Scientist: The target is a bacterial RidA family protein: MSSSQHPYSLAFEKDGVVYISGATSIDYATHQPVEGDAQAVDAALDEVERRLRSVGLELRHIVKATYFLVDLGLREHANRQFETRFQDPRPARTVVGVAANPYGGKCVIDVIAHR

The starting antibody Fv, numbered sequentially along its heavy (HC) and light (LC) chains, is: VH: QVQLQQSGADLVRPGASVKLSCTASGFTITESSIHWVKQRPEQGLEWIGRIYPEDGDTKYAPKFQDKATLTADTSSNTAYLQLSSLTSEDTAVYYCGRLWDLSSWGQGTTLTVSS VL: DIVMTQSQKLMSTSVGDRVSITCKASQIVSKYLAWYQQKPGQSPKPLIYLASKRFTGVPDRFTGSGSGTDFTLTINNVQSDDLADYFCLQYYSSVLTFGAGTKLELK

Modelled complex:
């Protein structure tokens, strides 16, 4: 994931630890923000999953996730995700309210995973 | 092996209150949402609400907002459903369930409201 | 609230058949749809979550499909043990709702 037009890596691996940069709740073909609350939280995790797969990992390899939400009312959707898309033991998680995310996204998720 | 053990059948008079219990084994209830479901033969399955025992946060279906109160006792690993002002319409089997996708169910408690 | 409609209340089948049970949501529920099996006197048994994933221990002959509003539970090679009621559940909304159920019986 080192060849990119970004000034940073989308996925960076060192010593079997993979760091995924914040995945924003947008349509990556159009760069338009995903408007539905539940759909935005899903879109961010789906992009995290895509980046993990690009380096041969899956959601089950996540050990830590951080959610950046423009409205803490969205936490309910993050809880639904954690209870249904992850298996035990679930990753450690931080959820924080923020004033804004890039592109007007409702949700950003970054993760640390282990191979 | 995740299990949810519910309290036994109960027969109560109209106007009374009742408190049904759901005790978890194989997991700690602060690790998940706990949900309650009502079942009557002619009315099917109705979701009552859920609690997050870790912080006591609750959500109820509008129909049950003034009927049901969800609580939890983390020291006994037990969730509770309290039903108030009982009527014949409250005669049903009540289930507790674990997680948003109800991946585990208790055995059910039969409540009969009869004069 | 999101209404879940199972248009077939009763379906008759034979052992070895393929059966499809449908569930339609009044609003988009994405993939947040589960299926349960229930026999008389028993609690519901989880079958499918996220529209298409089997819960642990569920036989391969149970498959779920669909997304958005239209969902199907397919039972291949029906066994006598599969004769039961089947319910769908949406958990997209903060208020969870069930379909009214479909009874599968032998004939």
């Amino acid at each position: 994931m080192s060849s990119s037009q970004h000034p940073y890596s989308l996925a960076f691996e060192k010593d079997g630890v993979v760091y995924i940069s914040g995945a924003t709740s947008i349509d990556y073909a159009t760069h338009q923000p995903v408007e539905g609350d539940a759909q935005a939280v899903d879109a961010a995790l789906d992009e995290v999953e895509r980046r993990l797969r690009s380096v041969g990992l899956e959601l089950r390899h996540i050990v830590k996730a951080t959610y950046f939400l423009v409205d803490l009312g969205l936490r309910e959707h993050a809880n639904r995700q954690f209870e249904t898309r992850f298996q035990d033991p679930r990753p450690a998680r931080t959820v924080v309210g923020v004033a804004a995310n890039p592109y007007g996204g409702k949700c950003v998720i970054d993760v640390i995973a282990h191979r | 092996q995740v299990q949810l053990q519910q309290s036994g059948a109960d027969l109560v008079r109209p106007g009374a209150s009742v408190k049904l219990s759901c005790t978890a084994s194989g997991f700690t209830i602060t690790e998940s949402s706990i949900h309650w479901v009502k079942q009557r033969p002619e009315q099917g399955l109705e979701w009552i609400g859920r609690i997050y025992p870790e912080d006591g946060d609750t959500k109820y279906a509008p129909k049950f907002q003034d009927k049901a109160t969800l609580t939890a006792d983390t020291s006994s690993n037990t969730a509770y459903l309290q039903l108030s002002s009982l009527t014949s319409e409250d005669t049903a089997v009540y289930y507790c369930g674990r997680l948003w996708d109800l991946s585990s169910w208790g055995q059910g408690t039969t409540l009969t409201v009869s004069s | 609230d999101i209404v879940m409609t199972q248009s077939q209340k009763l379906m008759s089948t034979s052992v070895g058949d393929r059966v499809s049970i449908t569930c339609k949501a009044s609003q988009i529920v994405s993939k947040y749809l589960a299926w349960y099996q229930q026999k008389p006197g028993q609690s519901p048994k989880p079958l499918i979550y996220l529209a298409s994933k089997r819960f642990t221990g569920v036989p391969d002959r149970f498959t779920g499909s669909g997304s958005g509003t239209d969902f199907t539970l397919t039972i291949n090679n029906v066994q006598s043990d599969d004769l039961a009621d089947y319910f769908c559940l949406q958990y997209y909304s903060s208020v969870l709702t069930f379909g009214a159920g479909t009874k599968l019986e032998l004939k």

All structures and binding effects here come from computation, not measurement.

What does HC Y52F + LC I28S do?

Colleague: Predicted affinity falls sharply. In the starting sequence, HC Y52 in CDR-H2 rests against target N79, while LC I28 in CDR-L1 has no consistent contact. The variant drops a hydroxyl and a hydrophobic side chain, but it cannot be placed reliably on the target, so the cause is unclear.

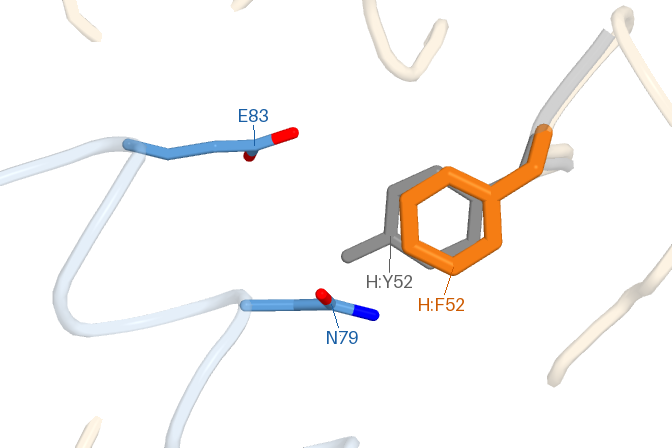
HC Y52F overlaid on the earlier pose near target N79 and E83, with the old side chain gray, the new one orange and target residues blue. In every panel, a dashed line is a polar contact in that particular model; some don't hold up in repeat predictions, and the text doesn't count them.

Scientist: What about HC L99N + LC S94P?

Colleague: That is a better predicted binder, and it becomes the parent sequence. In CDR-H3, HC N99 keeps the leucine's packing against target E83 and adds a hydrogen bond to target R90. An amide plausibly suits these charged neighbors better than a hydrocarbon does. In CDR-L3, LC P94 packs against target E76, which the serine only grazed. Either substitution could be responsible.

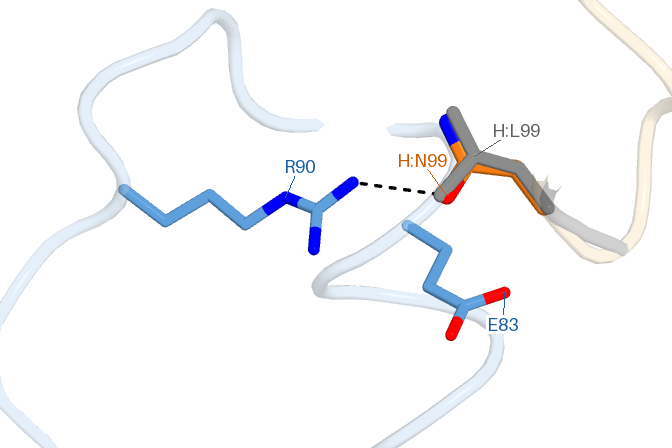
HC L99N with target E83 and R90.

Scientist: And LC K31T + LC Y92Q?

Colleague: Predicted affinity is essentially unchanged, so the parent sequence stays. LC T31 in CDR-L1 gives up a salt bridge to target D46, but also removes a positive charge near target R85, and those effects may cancel. LC Q92 in CDR-L3 loses the tyrosine's contact with target A38 while keeping the backbone hydrogen bond to target R80, which needs no aromatic ring.

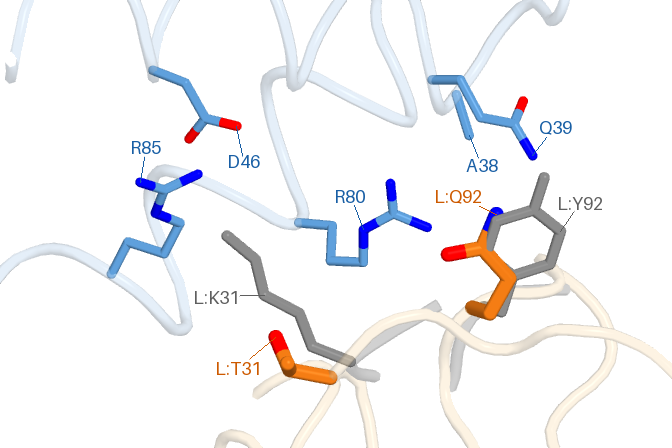
LC Y92Q and LC K31T with target A38, Q39, D46, R80 and R85.

Scientist: How does HC S33T + LC Y49F fare?

Colleague: It is a poorer predicted binder. HC T33 in CDR-H1 keeps the serine's backbone and side-chain hydrogen bonds to target E83, and framework residue LC 49 only brushes target T84 either way. Elsewhere, HC Y52 gains a hydrogen bond to target E76 as LC P94 loses its packing there. These shifts offer no clear explanation.

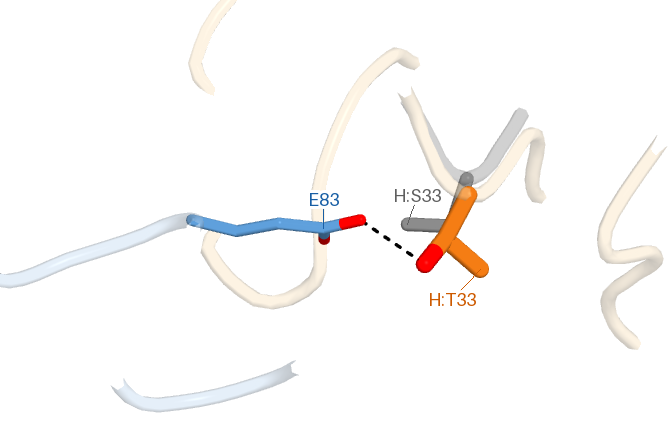
HC S33T with target E83.

Scientist: What happens with LC S30T + LC Y91D?

Colleague: Predicted affinity falls. LC Y91 in CDR-L3 lies against target R80 and T84, both helix residues, and its backbone hydrogen-bonds to R80. Aspartate hardly reaches either. A negative charge might look attractive beside arginine, but the ring's broad surface probably matters more. LC T30 in CDR-L1 also loses the serine's faint contact with target D42.

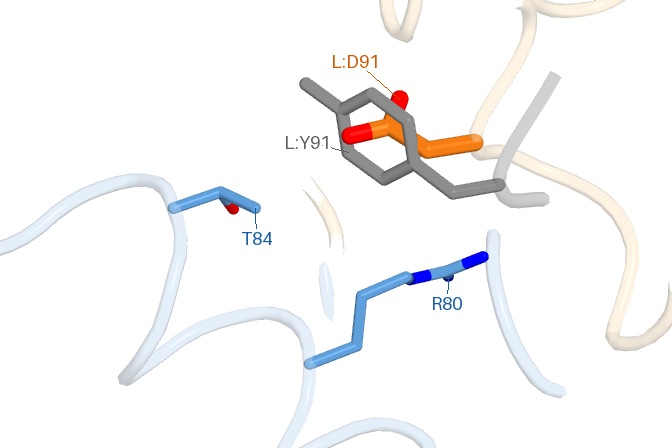
LC Y91D with target R80 and T84.

Scientist: Suppose we take HC S33L + HC R98K + LC S30T.

Colleague: That makes a much poorer predicted binder. HC L33 has no hydroxyl and loses the serine's hydrogen bonds to target E83, which is the likeliest cause. HC K98 in CDR-H3 behaves like the arginine, pairing with target D88 while sitting near the positive target R90. LC T30 again loses touch with target D42, and since it appears in both these variants, it may contribute.

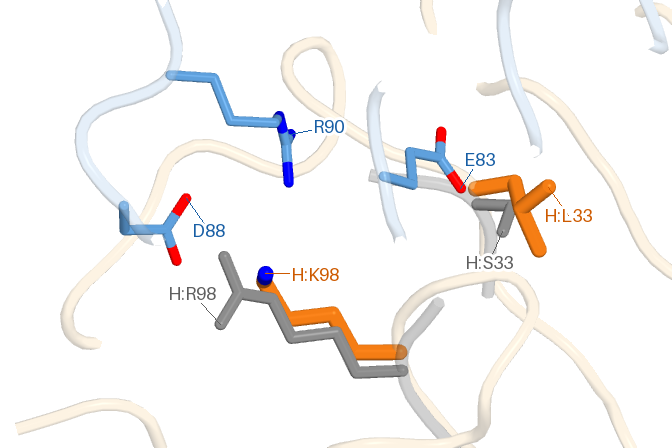
HC R98K and HC S33L with target E83, D88 and R90.

Scientist: What comes of HC N99D + HC W100F?

Colleague: A large fall in predicted affinity. HC D99 forms a salt bridge with target R90, but also presses a negative charge against target E83. Next door in CDR-H3, HC W100 spans target E76, R80 and E83. The smaller phenylalanine packs only against R80, though its backbone still bonds to E83. Repulsion, lost packing or both may outweigh the new bridge.

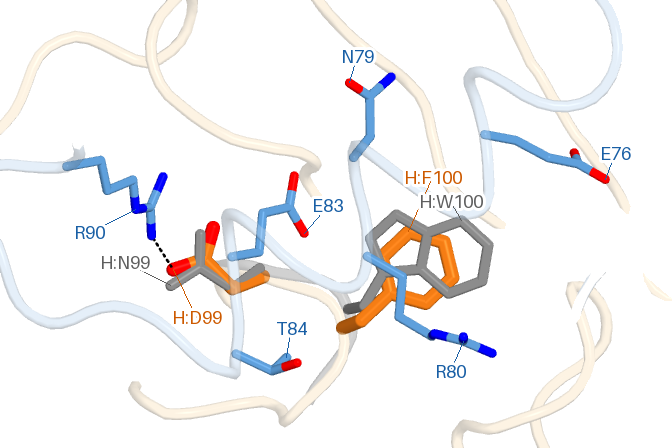
HC W100F and HC N99D with target E76, N79, R80, E83, T84 and R90.

Scientist: And HC D101H + LC Y91F?

Colleague: Predicted affinity rises, making this the parent sequence. HC H101 in CDR-H3 touches target T84 as the aspartate did. LC F91 keeps the tyrosine's contacts with target R80 and T84, so the hydroxyl seems dispensable.

Elsewhere, LC L50 gains packing on target T84, but LC K53 nears the like-charged target R85. Also lost are the LC K31 bridge to target D46 and the packing of HC W100 on target E83 and LC P94 on target E76. The contacts don't account for the gain.

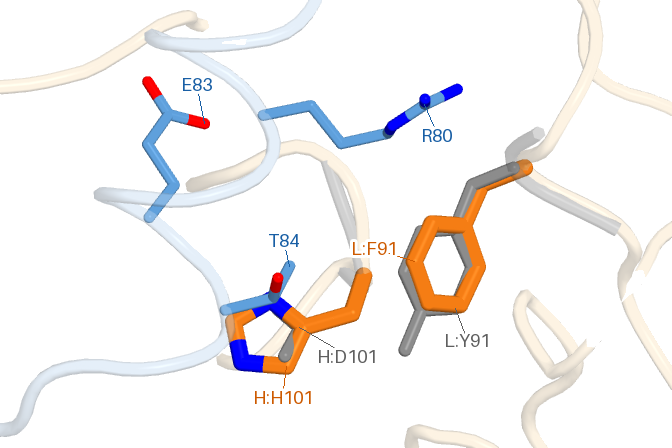
LC Y91F and HC D101H with target R80, E83 and T84.

Scientist: Where does HC H101D + LC Y32N + LC Y92S lead?

Colleague: To a better predicted binder, which takes over as the parent sequence. In CDR-L1, LC Y32 hydrogen-bonded to target D42 and packed against it and target R80. Asparagine, whose amide can both donate and accept, hydrogen-bonds to both. LC S92 gives up the tyrosine's packing on target A38 and its bonds to target Q39 and R80, leaving only glancing contacts. HC 101 returns to aspartate, still against target T84.

Meanwhile, HC Y52 gains packing and a hydrogen bond with target E83, and HC K59 forms a salt bridge with target E76. LC F91 loses its backbone bond to target R80, LC L50 leaves target T84, and LC K53 draws away from target R85. Smaller LC side chains may let the HC settle more favorably, though no substitution is tested alone.

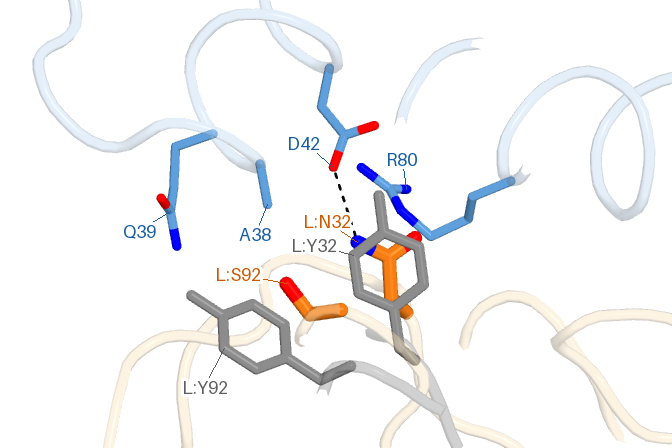
LC Y32N and LC Y92S with target A38, Q39, D42 and R80.

Scientist: What about HC W100T + LC N32W?

Colleague: Predicted affinity falls steeply. HC T100 adds a hydrogen bond to target E83 but loses the tryptophan's packing on target E76. LC W32 lies against target D42 and R80 without the amide's hydrogen bonds. LC F91 and S92 regain backbone bonds to target R80, yet HC Y52 and K59 lose their new contacts, and LC K31 approaches the like-charged target R85. Bulk seems more useful at HC 100 than at LC 32.

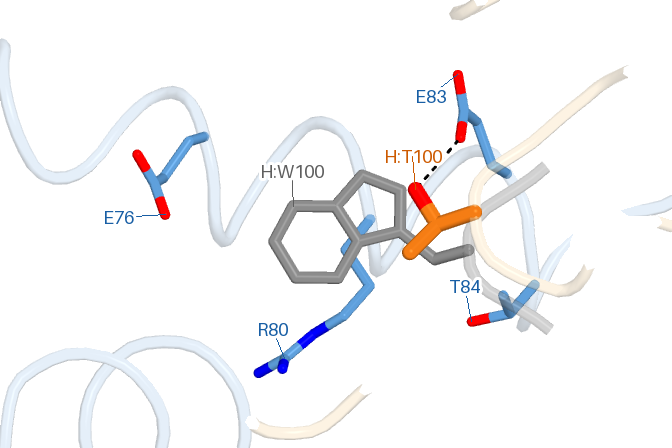
HC W100T with target E76, R80, E83 and T84.

Scientist: How does HC D101N + LC P94W compare?

Colleague: It is a far poorer predicted binder. HC N101 still touches target T84, although the charge is gone. LC P94 fits against target E76 and H77, whereas tryptophan finds no lasting contact, perhaps because it is too large or alters the loop's shape. HC Y52 also leaves target E83. New hydrogen bonds from HC Y52 and W100 to target E76, and from the LC F91 backbone to target R80, apparently don't compensate.

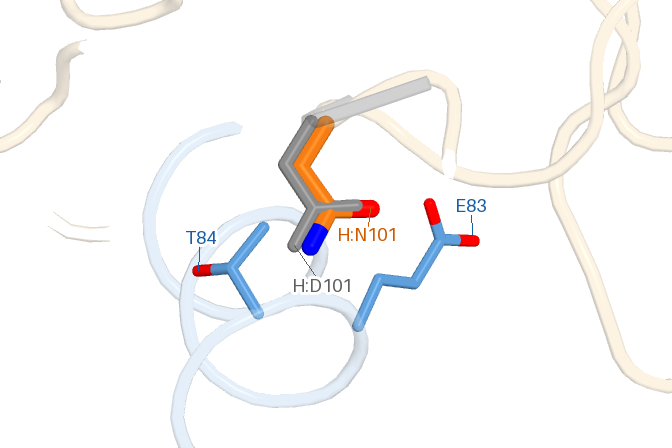
HC D101N with target E83 and T84.

Scientist: And HC E31H + HC W100D + HC D101T?

Colleague: Predicted affinity falls a long way, and the modelled pose is unreliable. In the parent sequence, the HC E31 backbone in CDR-H1 bonds to target R90, and HC D101 touches target T84. Aspartate at HC 100 would replace a large ring with a negative charge near target E76 and E83. That looks unfavorable, but it is only an inference.

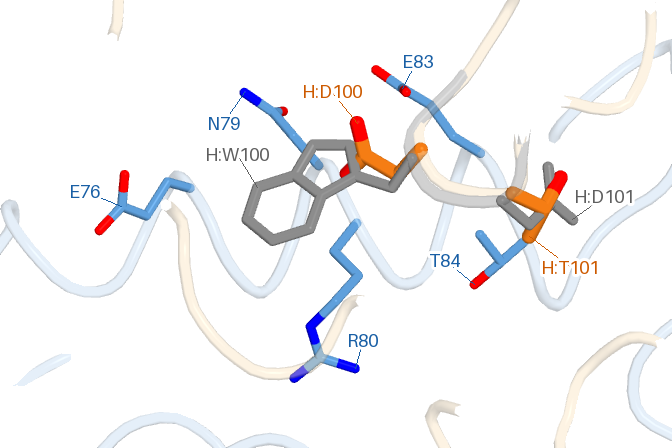
HC W100D and HC D101T overlaid on the earlier pose, with target E76, N79, R80, E83 and T84.

Scientist: What does HC R98L + LC S92L give?

Colleague: A poorer predicted binder. HC L98 loses the salt bridge to target D88, and neighboring HC N99 loses its hydrogen bond to target R90. Removing the positive charge near R90 and packing LC L92 against target A38 are seemingly not enough to repay those losses on the target's loop.

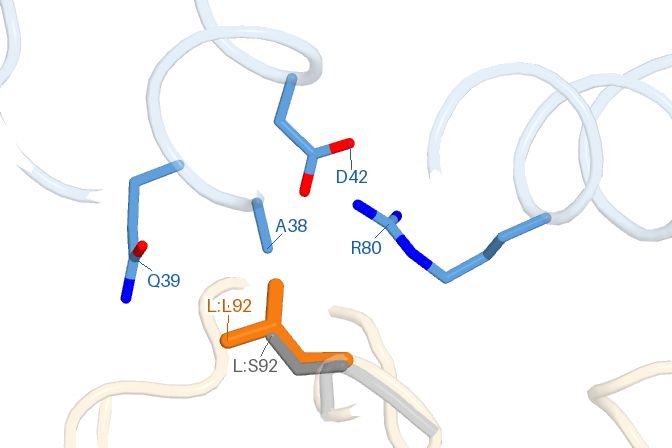
LC S92L with target A38, Q39, D42 and R80.

Scientist: What is the effect of LC N32Y + LC L50Y?

Colleague: Predicted affinity falls. In CDR-L2, LC Y50 keeps the leucine's packing on target R85 and adds a hydrogen bond. LC Y32 still bonds to target D42, but merely packs against target R80. As with tryptophan at LC 32, the backbones of LC F91 and S92 regain bonds to target R80, while HC Y52 loses target E83 and HC K59 loses target E76. The repeated pattern suggests that a ring here shifts how the whole antibody sits.

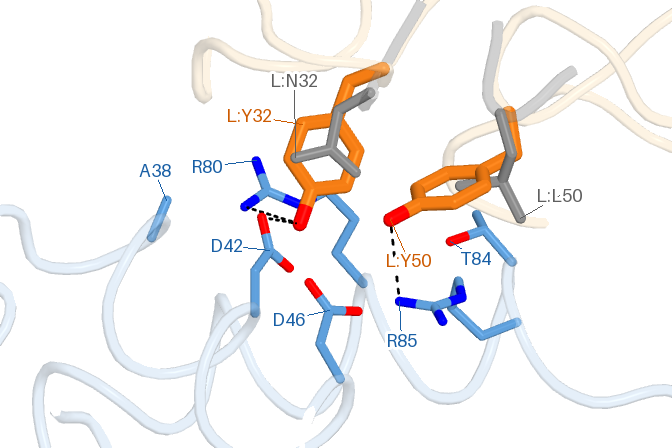
LC N32Y and LC L50Y with target A38, D42, D46, R80, T84 and R85.

Scientist: How about HC S32H + HC W100N + LC Y49Q?

Colleague: This is a much poorer predicted binder, with no dependable placement on the target. In the parent sequence, HC S32 in CDR-H1 only skims target E83 and R90, and LC Y49 skims target T84. Losing the packing of HC W100 against target E76 and R80 is the natural suspect, though crowding from the histidine could matter too.

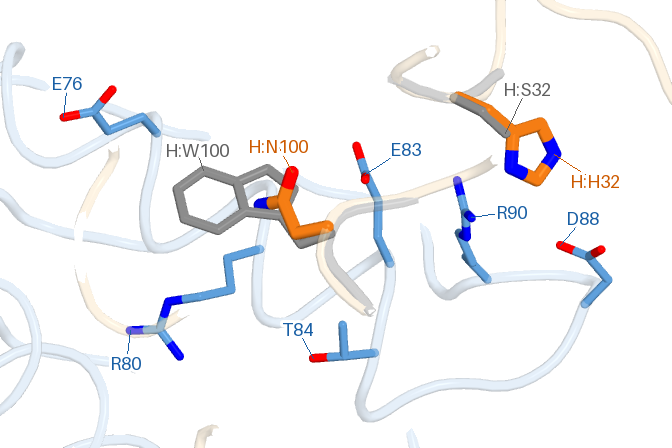
HC W100N and HC S32H overlaid on the earlier pose, with target E76, R80, E83, T84, D88 and R90.

Scientist: And HC R50Y + HC K59N + HC N99K?

Colleague: Predicted affinity falls. HC R50 and K59, both in CDR-H2, form salt bridges with target E76. Tyrosine offers a hydrogen bond instead, and asparagine makes no stable contact. HC K99 still packs against target E83 but loses the bond to target R90, a poor partner for another positive group. LC N32 gains packing on target R80, but the lost polar contacts probably dominate.

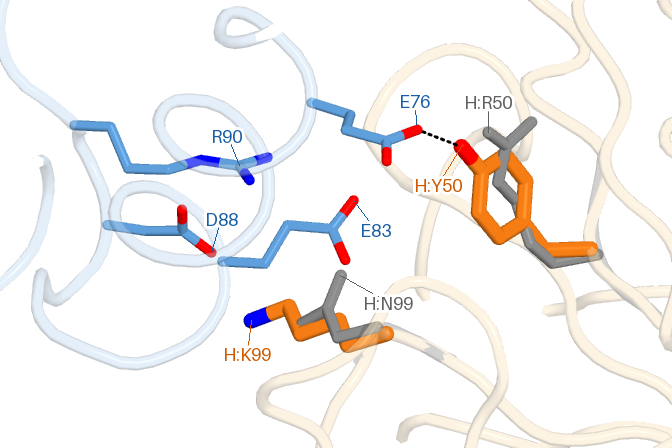
HC N99K and HC R50Y with target E76, E83, D88 and R90.

Scientist: Which sequence comes out best overall?

Colleague: The current parent sequence, which carries HC L99N + LC Y32N + LC Y91F + LC Y92S + LC S94P. It is a far better predicted binder than the start, with a confidently modelled interface: VH: QVQLQQSGADLVRPGASVKLSCTASGFTITESSIHWVKQRPEQGLEWIGRIYPEDGDTKYAPKFQDKATLTADTSSNTAYLQLSSLTSEDTAVYYCGRNWDLSSWGQGTTLTVSS VL: DIVMTQSQKLMSTSVGDRVSITCKASQIVSKNLAWYQQKPGQSPKPLIYLASKRFTGVPDRFTGSGSGTDFTLTINNVQSDDLADYFCLQFSSPVLTFGAGTKLELK

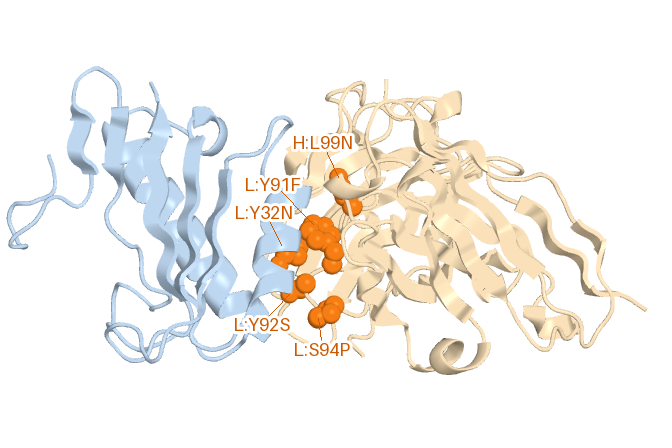
The whole final complex, with the target pale blue, the binder pale orange and side chains that differ from the start as orange spheres.

Scientist: So what does this target want from a binder?

Colleague: The predictions favor polar partners arranged around aromatic packing on the helix bearing target E76, R80, E83 and T84. That means tryptophan at HC 100, a ring at LC 91 and compact proline at LC 94. Target E83 takes hydrogen bonds from HC S33 and Y52. Positive side chains at HC 50 and 59 meet target E76, another at HC 98 meets target D88, and HC D55 pairs with target R75. Neutral amides suit the spots between opposite charges: HC N99 between target E83 and R90, and LC N32 between target D42 and R80.

The predictions disfavor shrinking HC 100 or LC 91, putting bulk at HC 33, LC 32 or LC 94, charging HC 99, and removing those salt bridges. Since every variant combines substitutions, each preference for a single position remains an inference.